Biochemist: What surface does the binder cover on this target, a DUF2283 domain-containing protein from Desulfofundulus?

The target sequence: MKITYDFEGDVLYILLREARPDDSFDINPGITAEVDENGELIGIEIVAARERGISLNDLHLENLPYLPASRAI

The starting minibinder: NEEEVREYVNRHIRGFKRKEKELHKNLKKKGKKISLEETVEYYNERVAKHFLQYFDDEELERFKKLKEKFLAEQ

Structural biologist: It covers strands and adjoining loops, where acidic target residues such as Asp6, Asp22, Glu34 and Glu45 mingle with Val11, Tyr13, Pro21 and Val47. The binder's first two helices make most of the contacts. All structures and outcomes here come from computation, not experiment.

Biochemist: The first trial puts L23I and K30R into helix 1. What happens?

Structural biologist: Computed binding goes down sharply, and no reliable pose emerges. The binder's Leu23 rests against target Gly9 and Val47, while its Lys30 pairs with target Asp10. Arginine keeps the charge and isoleucine the oiliness, so shape may matter, but either mutation could be responsible.

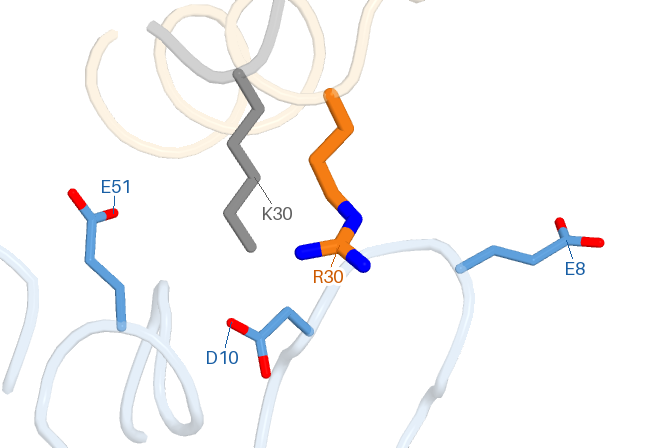
K30R overlaid on the earlier pose near target Glu8, Asp10 and Glu51, with the old side chain gray, the new one orange and target residues blue. Only one of the repeated predictions is pictured each time, with dashes for its possible hydrogen bonds; the text follows the consensus of the predictions, so the two can differ.

Biochemist: And Y8F with K29R, in the same helix?

Structural biologist: They are predicted to stabilize the complex, and both enter the running best. Phe8 stays against target Arg20 but loses the tyrosine's hydrogen bond to the Pro21 backbone. Arg29 makes no lasting contact, where lysine grazes target Glu51. The binder's His12 gains packing with target Asp22, though these shifts hardly explain the improvement.

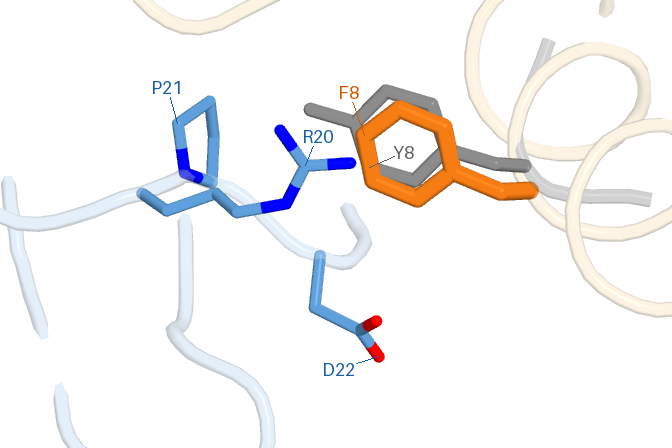
Y8F beside target Arg20, Pro21 and Asp22.

Biochemist: What about H50D and F51L in helix 2?

Structural biologist: The pair is expected to reduce affinity greatly, leaving the pose uncertain. The binder's His50 and Phe51 both lean on target Tyr13, and Phe51 also meets Pro21 and Glu34. Removing both rings while adding negative charge near an acidic patch may be too costly.

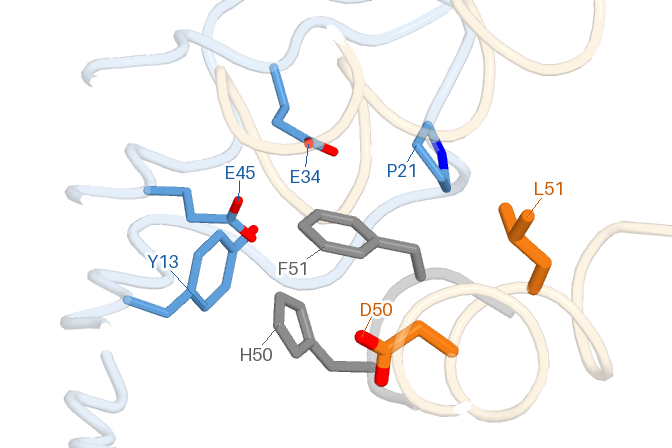
F51L and H50D overlaid on the earlier pose, with target Tyr13, Pro21, Glu34 and Glu45.

Biochemist: Suppose F51W comes with F55Q, in the loop after that helix?

Structural biologist: Computed binding goes down. Tryptophan keeps the contact with target Pro21 but loses Tyr13 and Glu34, suggesting that the larger ring fits less well. Position 55 only brushes target Arg20 with either side chain.

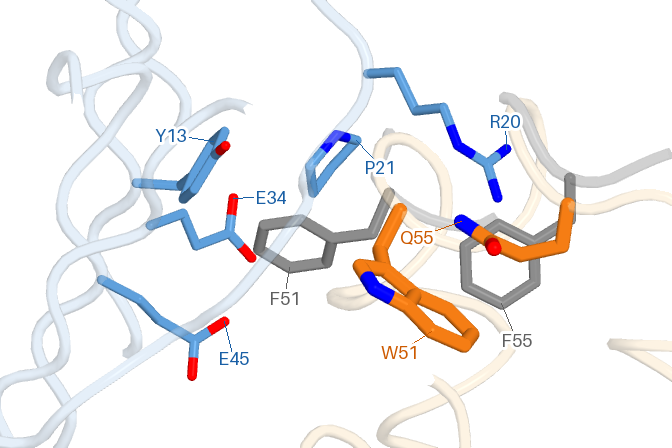
F51W and F55Q among target Tyr13, Arg20, Pro21, Glu34 and Glu45.

Biochemist: How do L23F, Y43R and H50I fare together?

Structural biologist: They are predicted to destabilize the complex severely, with no dependable pose. They replace the leucine against target Val47, the tyrosine hydrogen-bonded to Glu45 and the histidine on Tyr13. With so much altered, the cause is unclear.

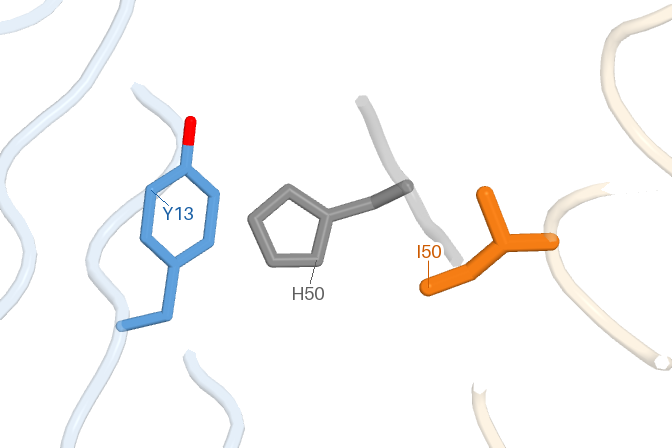
H50I overlaid on the earlier pose beside target Tyr13.

Biochemist: What follows from R11E and R18E in helix 1?

Structural biologist: A steep fall in computed binding, and the binder cannot be placed reliably. Its Arg11 forms a salt bridge with target Asp22, and its Arg18 does so with Asp26. Glutamates would probably turn those attractions into repulsions.

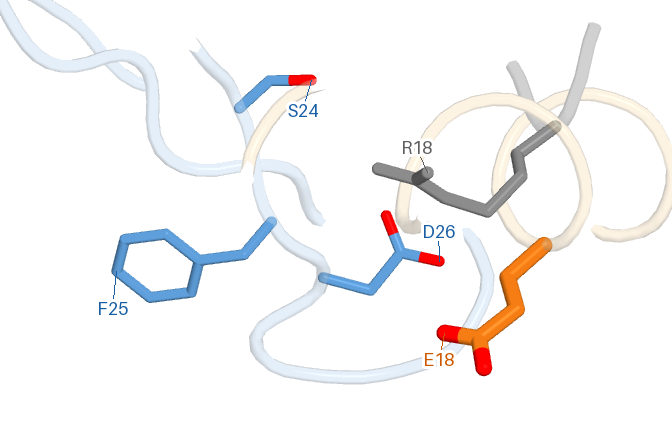
R18E overlaid on the earlier pose near target Ser24, Phe25 and Asp26.

Biochemist: And F8M in helix 1 with Y42F in helix 2?

Structural biologist: Computed binding is essentially unchanged, so the running best stays. Met8 only skims target Arg20 and Asp22. Phe42 still lies against target Asp6, Glu8 and Gly9, without the hydrogen bonds to Asp6 and Gly9. Those bonds may be dispensable, or offset by new contacts from the binder's His50 to target Thr4.

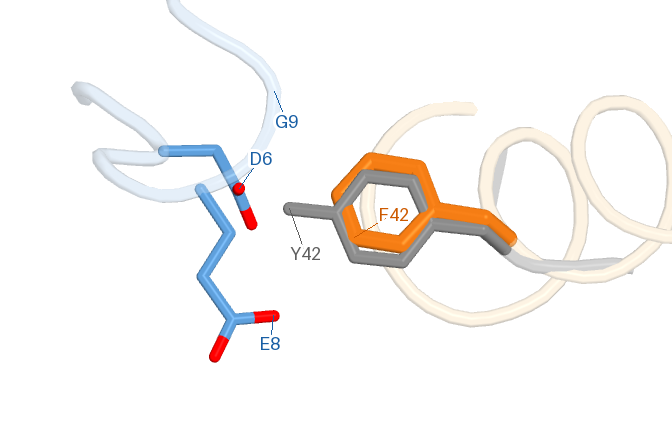
Y42F against target Asp6, Glu8 and Gly9.

Biochemist: What does K19E, in helix 1, do alongside F55L?

Structural biologist: It is expected to reduce affinity in that combination. The binder's Lys19 has a salt bridge to target Glu34. Glutamate gives that up and, despite a hydrogen bond to Thr32, sits near the like charge of Glu45, a plausible penalty. Leu55 loses a marginal contact with target Arg20.

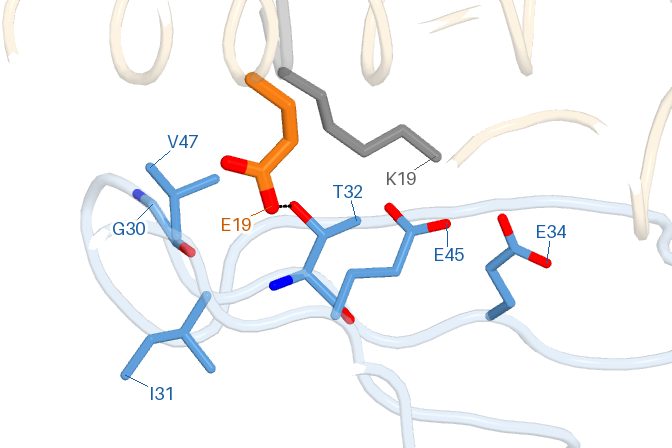
K19E near target Gly30, Thr32, Glu34, Glu45 and Val47.

Biochemist: And H12M alone, also in helix 1?

Structural biologist: Computed binding goes up, and Met12 joins the running best. Histidine hydrogen-bonds to the backbone of target Pro21 and Asp22. Methionine forgoes those bonds but lies along both residues and reaches Asp23. Flexible nonpolar packing seems to suit this stretch better.

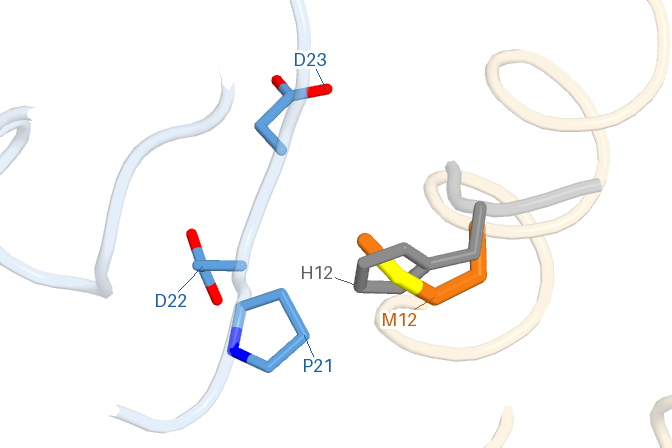
H12M along target Pro21, Asp22 and Asp23.

Biochemist: What if K19E is paired with Y43R?

Structural biologist: The complex is predicted to be strongly destabilized, and the pose is unresolved. The lysine's bridge to target Glu34 and the tyrosine's hydrogen bond to Glu45 are both removed. Arginine might seem a natural partner for Glu45, but both trials containing it do badly, though neither isolates it.

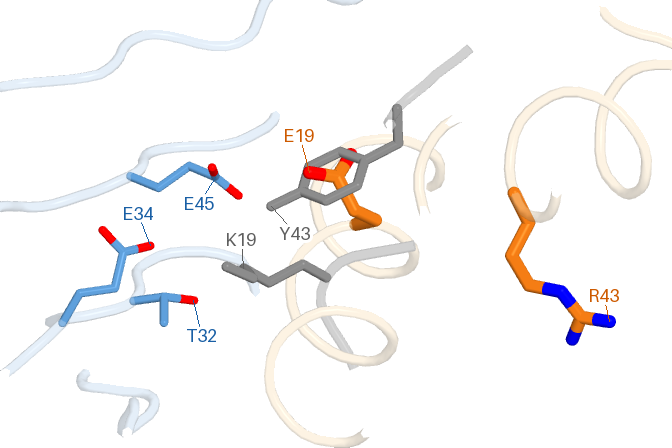
Y43R and K19E overlaid on the earlier pose near target Thr32, Glu34 and Glu45.

Biochemist: How about K19Q by itself?

Structural biologist: Expected affinity is greatly reduced, with no trustworthy pose. Glutamine is polar but neutral, so it cannot keep the salt bridge to target Glu34. In this design, that acidic patch apparently depends on the lysine's charge.

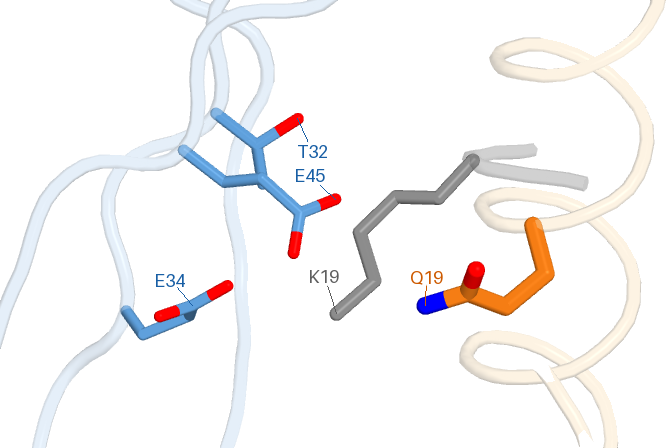
K19Q overlaid on the earlier pose near target Thr32, Glu34 and Glu45.

Biochemist: And R46Y with F51K in helix 2?

Structural biologist: Computed binding goes down a long way, and the placement is doubtful. The binder's Arg46 bridges target Asp6 and Glu8, which tyrosine cannot do by charge. Lysine at 51 also removes the ring against target Tyr13 and Pro21. Their shares cannot be separated.

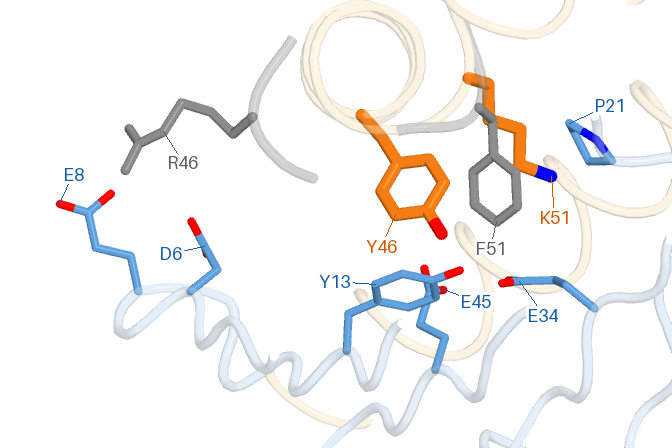
F51K and R46Y overlaid on the earlier pose, with target Asp6, Glu8, Tyr13, Pro21, Glu34 and Glu45.

Biochemist: What comes of H50K, with K69E in helix 3?

Structural biologist: These are expected to enhance affinity, and the running best takes both. Lys50 keeps histidine's contact with target Tyr13 and adds a salt bridge to Glu45, as does the binder's Lys19. Position 69 has no persistent target contact either way. Charge pairing is the likelier explanation, though H50K is not tested alone.

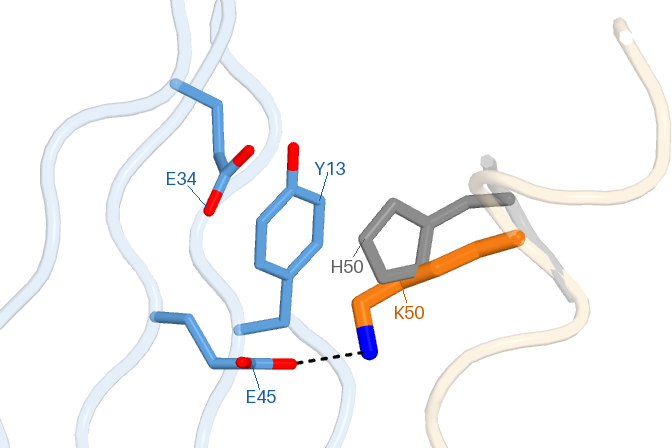
H50K near target Tyr13, Glu34 and Glu45.

Biochemist: From there, what do K19Q, K21R and F51D give?

Structural biologist: A large predicted destabilization, without a credible pose. The binder loses Lys19's bridges to target Glu34 and Glu45, and an acid replaces the ring beside those glutamates. Its Lys21 has no stable target contact to lose. Which change matters is uncertain.

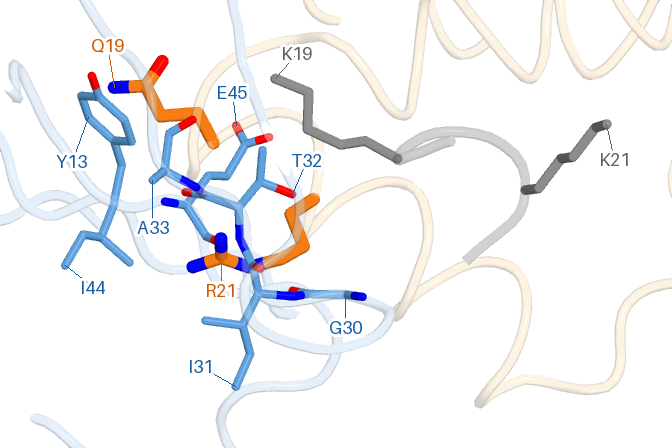
K19Q and K21R overlaid on the earlier pose, with target Tyr13, Gly30, Thr32 and Glu45.

Biochemist: And N26F in helix 1 with F51I?

Structural biologist: Computed binding goes down heavily. Asn26 rests on target Ala48 and Phe51 on Tyr13, Pro21, Glu34 and Glu45, yet neither replacement holds a contact. The binder's Met12 also loses target Pro21. Hydrophobic character alone seems insufficient here.

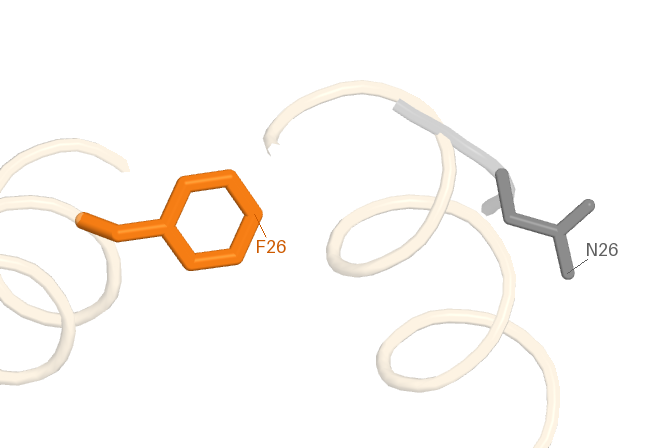
N26F with the old binder overlaid on the new pose, and no target residue near enough to draw.

Biochemist: What about L23Y with Y54R, in helix 2?

Structural biologist: They are expected to reduce affinity drastically, and no pose is convincing. Tyrosine may be too bulky for the leucine's place against target Gly9 and Val47. Arginine removes the ring lying along target Ala19, Arg20 and Pro21, and may bring like charge near Arg20.

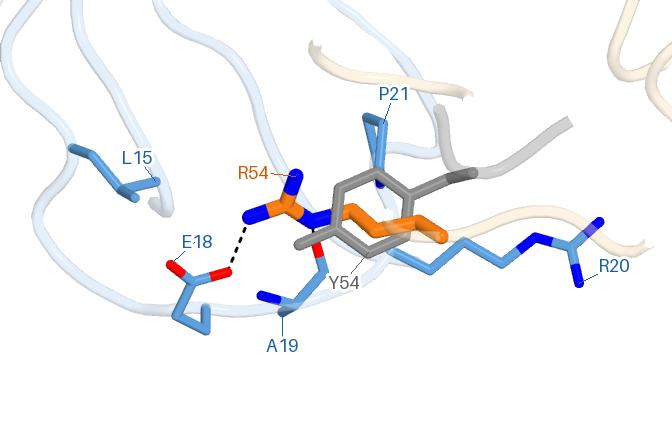
Y54R near target Glu18, Ala19, Arg20 and Pro21.

Biochemist: And R11K with Y54F?

Structural biologist: They are predicted to destabilize the complex greatly. Lys11 keeps the salt bridge to target Asp22 but loses the hydrogen bond to its backbone. Phe54 retains the tyrosine's contacts, while the binder's Lys19 lets go of target Glu45. These modest changes do not fully explain so large a drop.

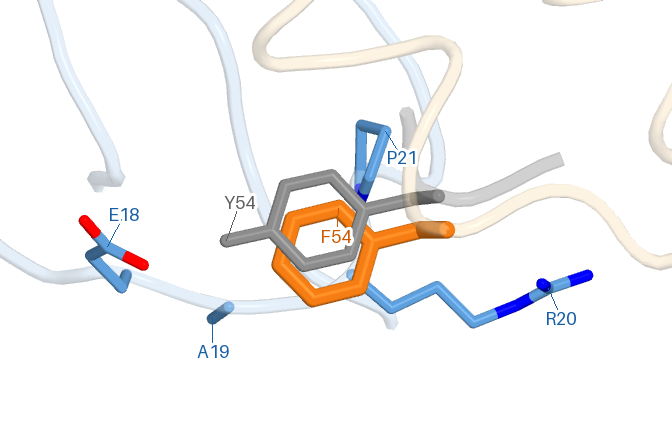
Y54F beside target Glu18, Ala19, Arg20 and Pro21.

Biochemist: What happens with K19Q, K28I and F51D?

Structural biologist: Computed binding goes up, and all three pass into the running best. Gln19 trades its salt bridges for hydrogen bonds to target Glu45 and the Gly30 backbone, and nestles against Thr32 and Val47. Asp51 keeps only the packing with target Pro21 and lies near the like charges of Glu34 and Glu45. The binder's Lys50 now bridges both glutamates, perhaps covering for the lost lysine.

Yet the same K19Q and F51D do very badly with K21R in place of K28I. Neither position 21 nor 28 holds a target contact, so the contacts do not explain the reversal.

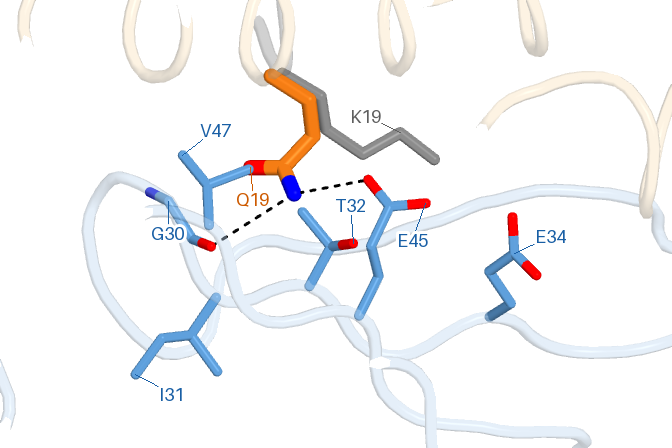
K19Q among target Gly30, Thr32, Glu34, Glu45 and Val47.

Biochemist: And R46H with K50R?

Structural biologist: Computed binding holds about level, and neither is kept. His46 loses the bridges to target Asp6 and Glu8. Arg50 keeps the bridge to Glu34, drops Glu45 and gains a hydrogen bond to Tyr13. The binder's Asp51 is no longer close to target Glu45, so losses and gains may cancel.

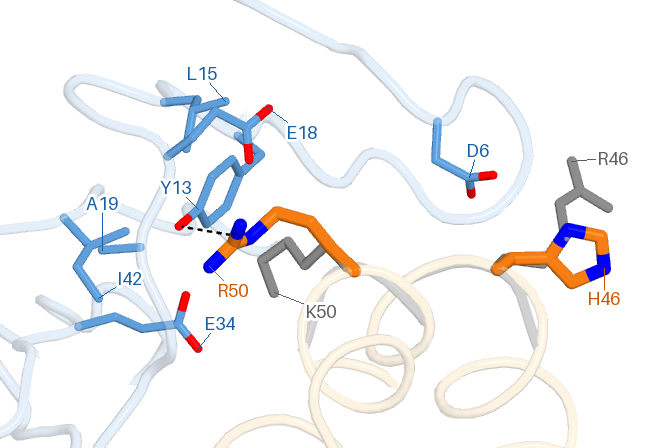
K50R and R46H with target Asp6, Tyr13, Glu18 and Glu34.

Biochemist: Which design is best overall?

Structural biologist: The one carrying Y8F, H12M, K19Q, K28I, K29R, H50K, F51D and K69E. Its computed binding is far above the start, and its predicted interface is confident. Here the binder's Arg29 also forms a salt bridge with target Glu51.

Its sequence: NEEEVREFVNRMIRGFKRQEKELHKNLIRKGKKISLEETVEYYNERVAKKDLQYFDDEELERFKKLKEEFLAEQ

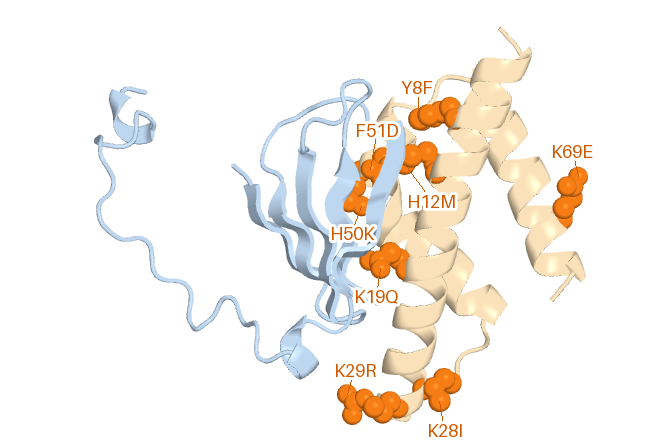
The final complex, with the target pale blue, the binder pale orange and side chains that differ from the start as orange spheres.

Biochemist: So what does this target want from a binder?

Structural biologist: The predictions favor positive side chains facing its acids: binder Arg11 at Asp22, Arg18 at Asp26, Lys30 at Asp10, and lysine or arginine at 50 near Glu34. Arg46 pairs with Asp6 and Glu8 but appears more negotiable.

They also favor close packing, with binder Met12 on target Pro21, Leu23 on Gly9 and Val47, a ring at 42 over Asp6, Tyr43 at Glu45, and Tyr54 along Ala19 to Pro21. Binder positions 19 and 51 depend on context: lysine and phenylalanine serve well, while glutamine and aspartate come out ahead only in the design that also has Lys50 and Ile28.

The predictions argue against acids at binder positions 11, 18 and 19, reshaping Leu23, and arginine at 43 or 54. Most of that evidence comes from combined mutations, so it is firmer for the combinations than for any one residue.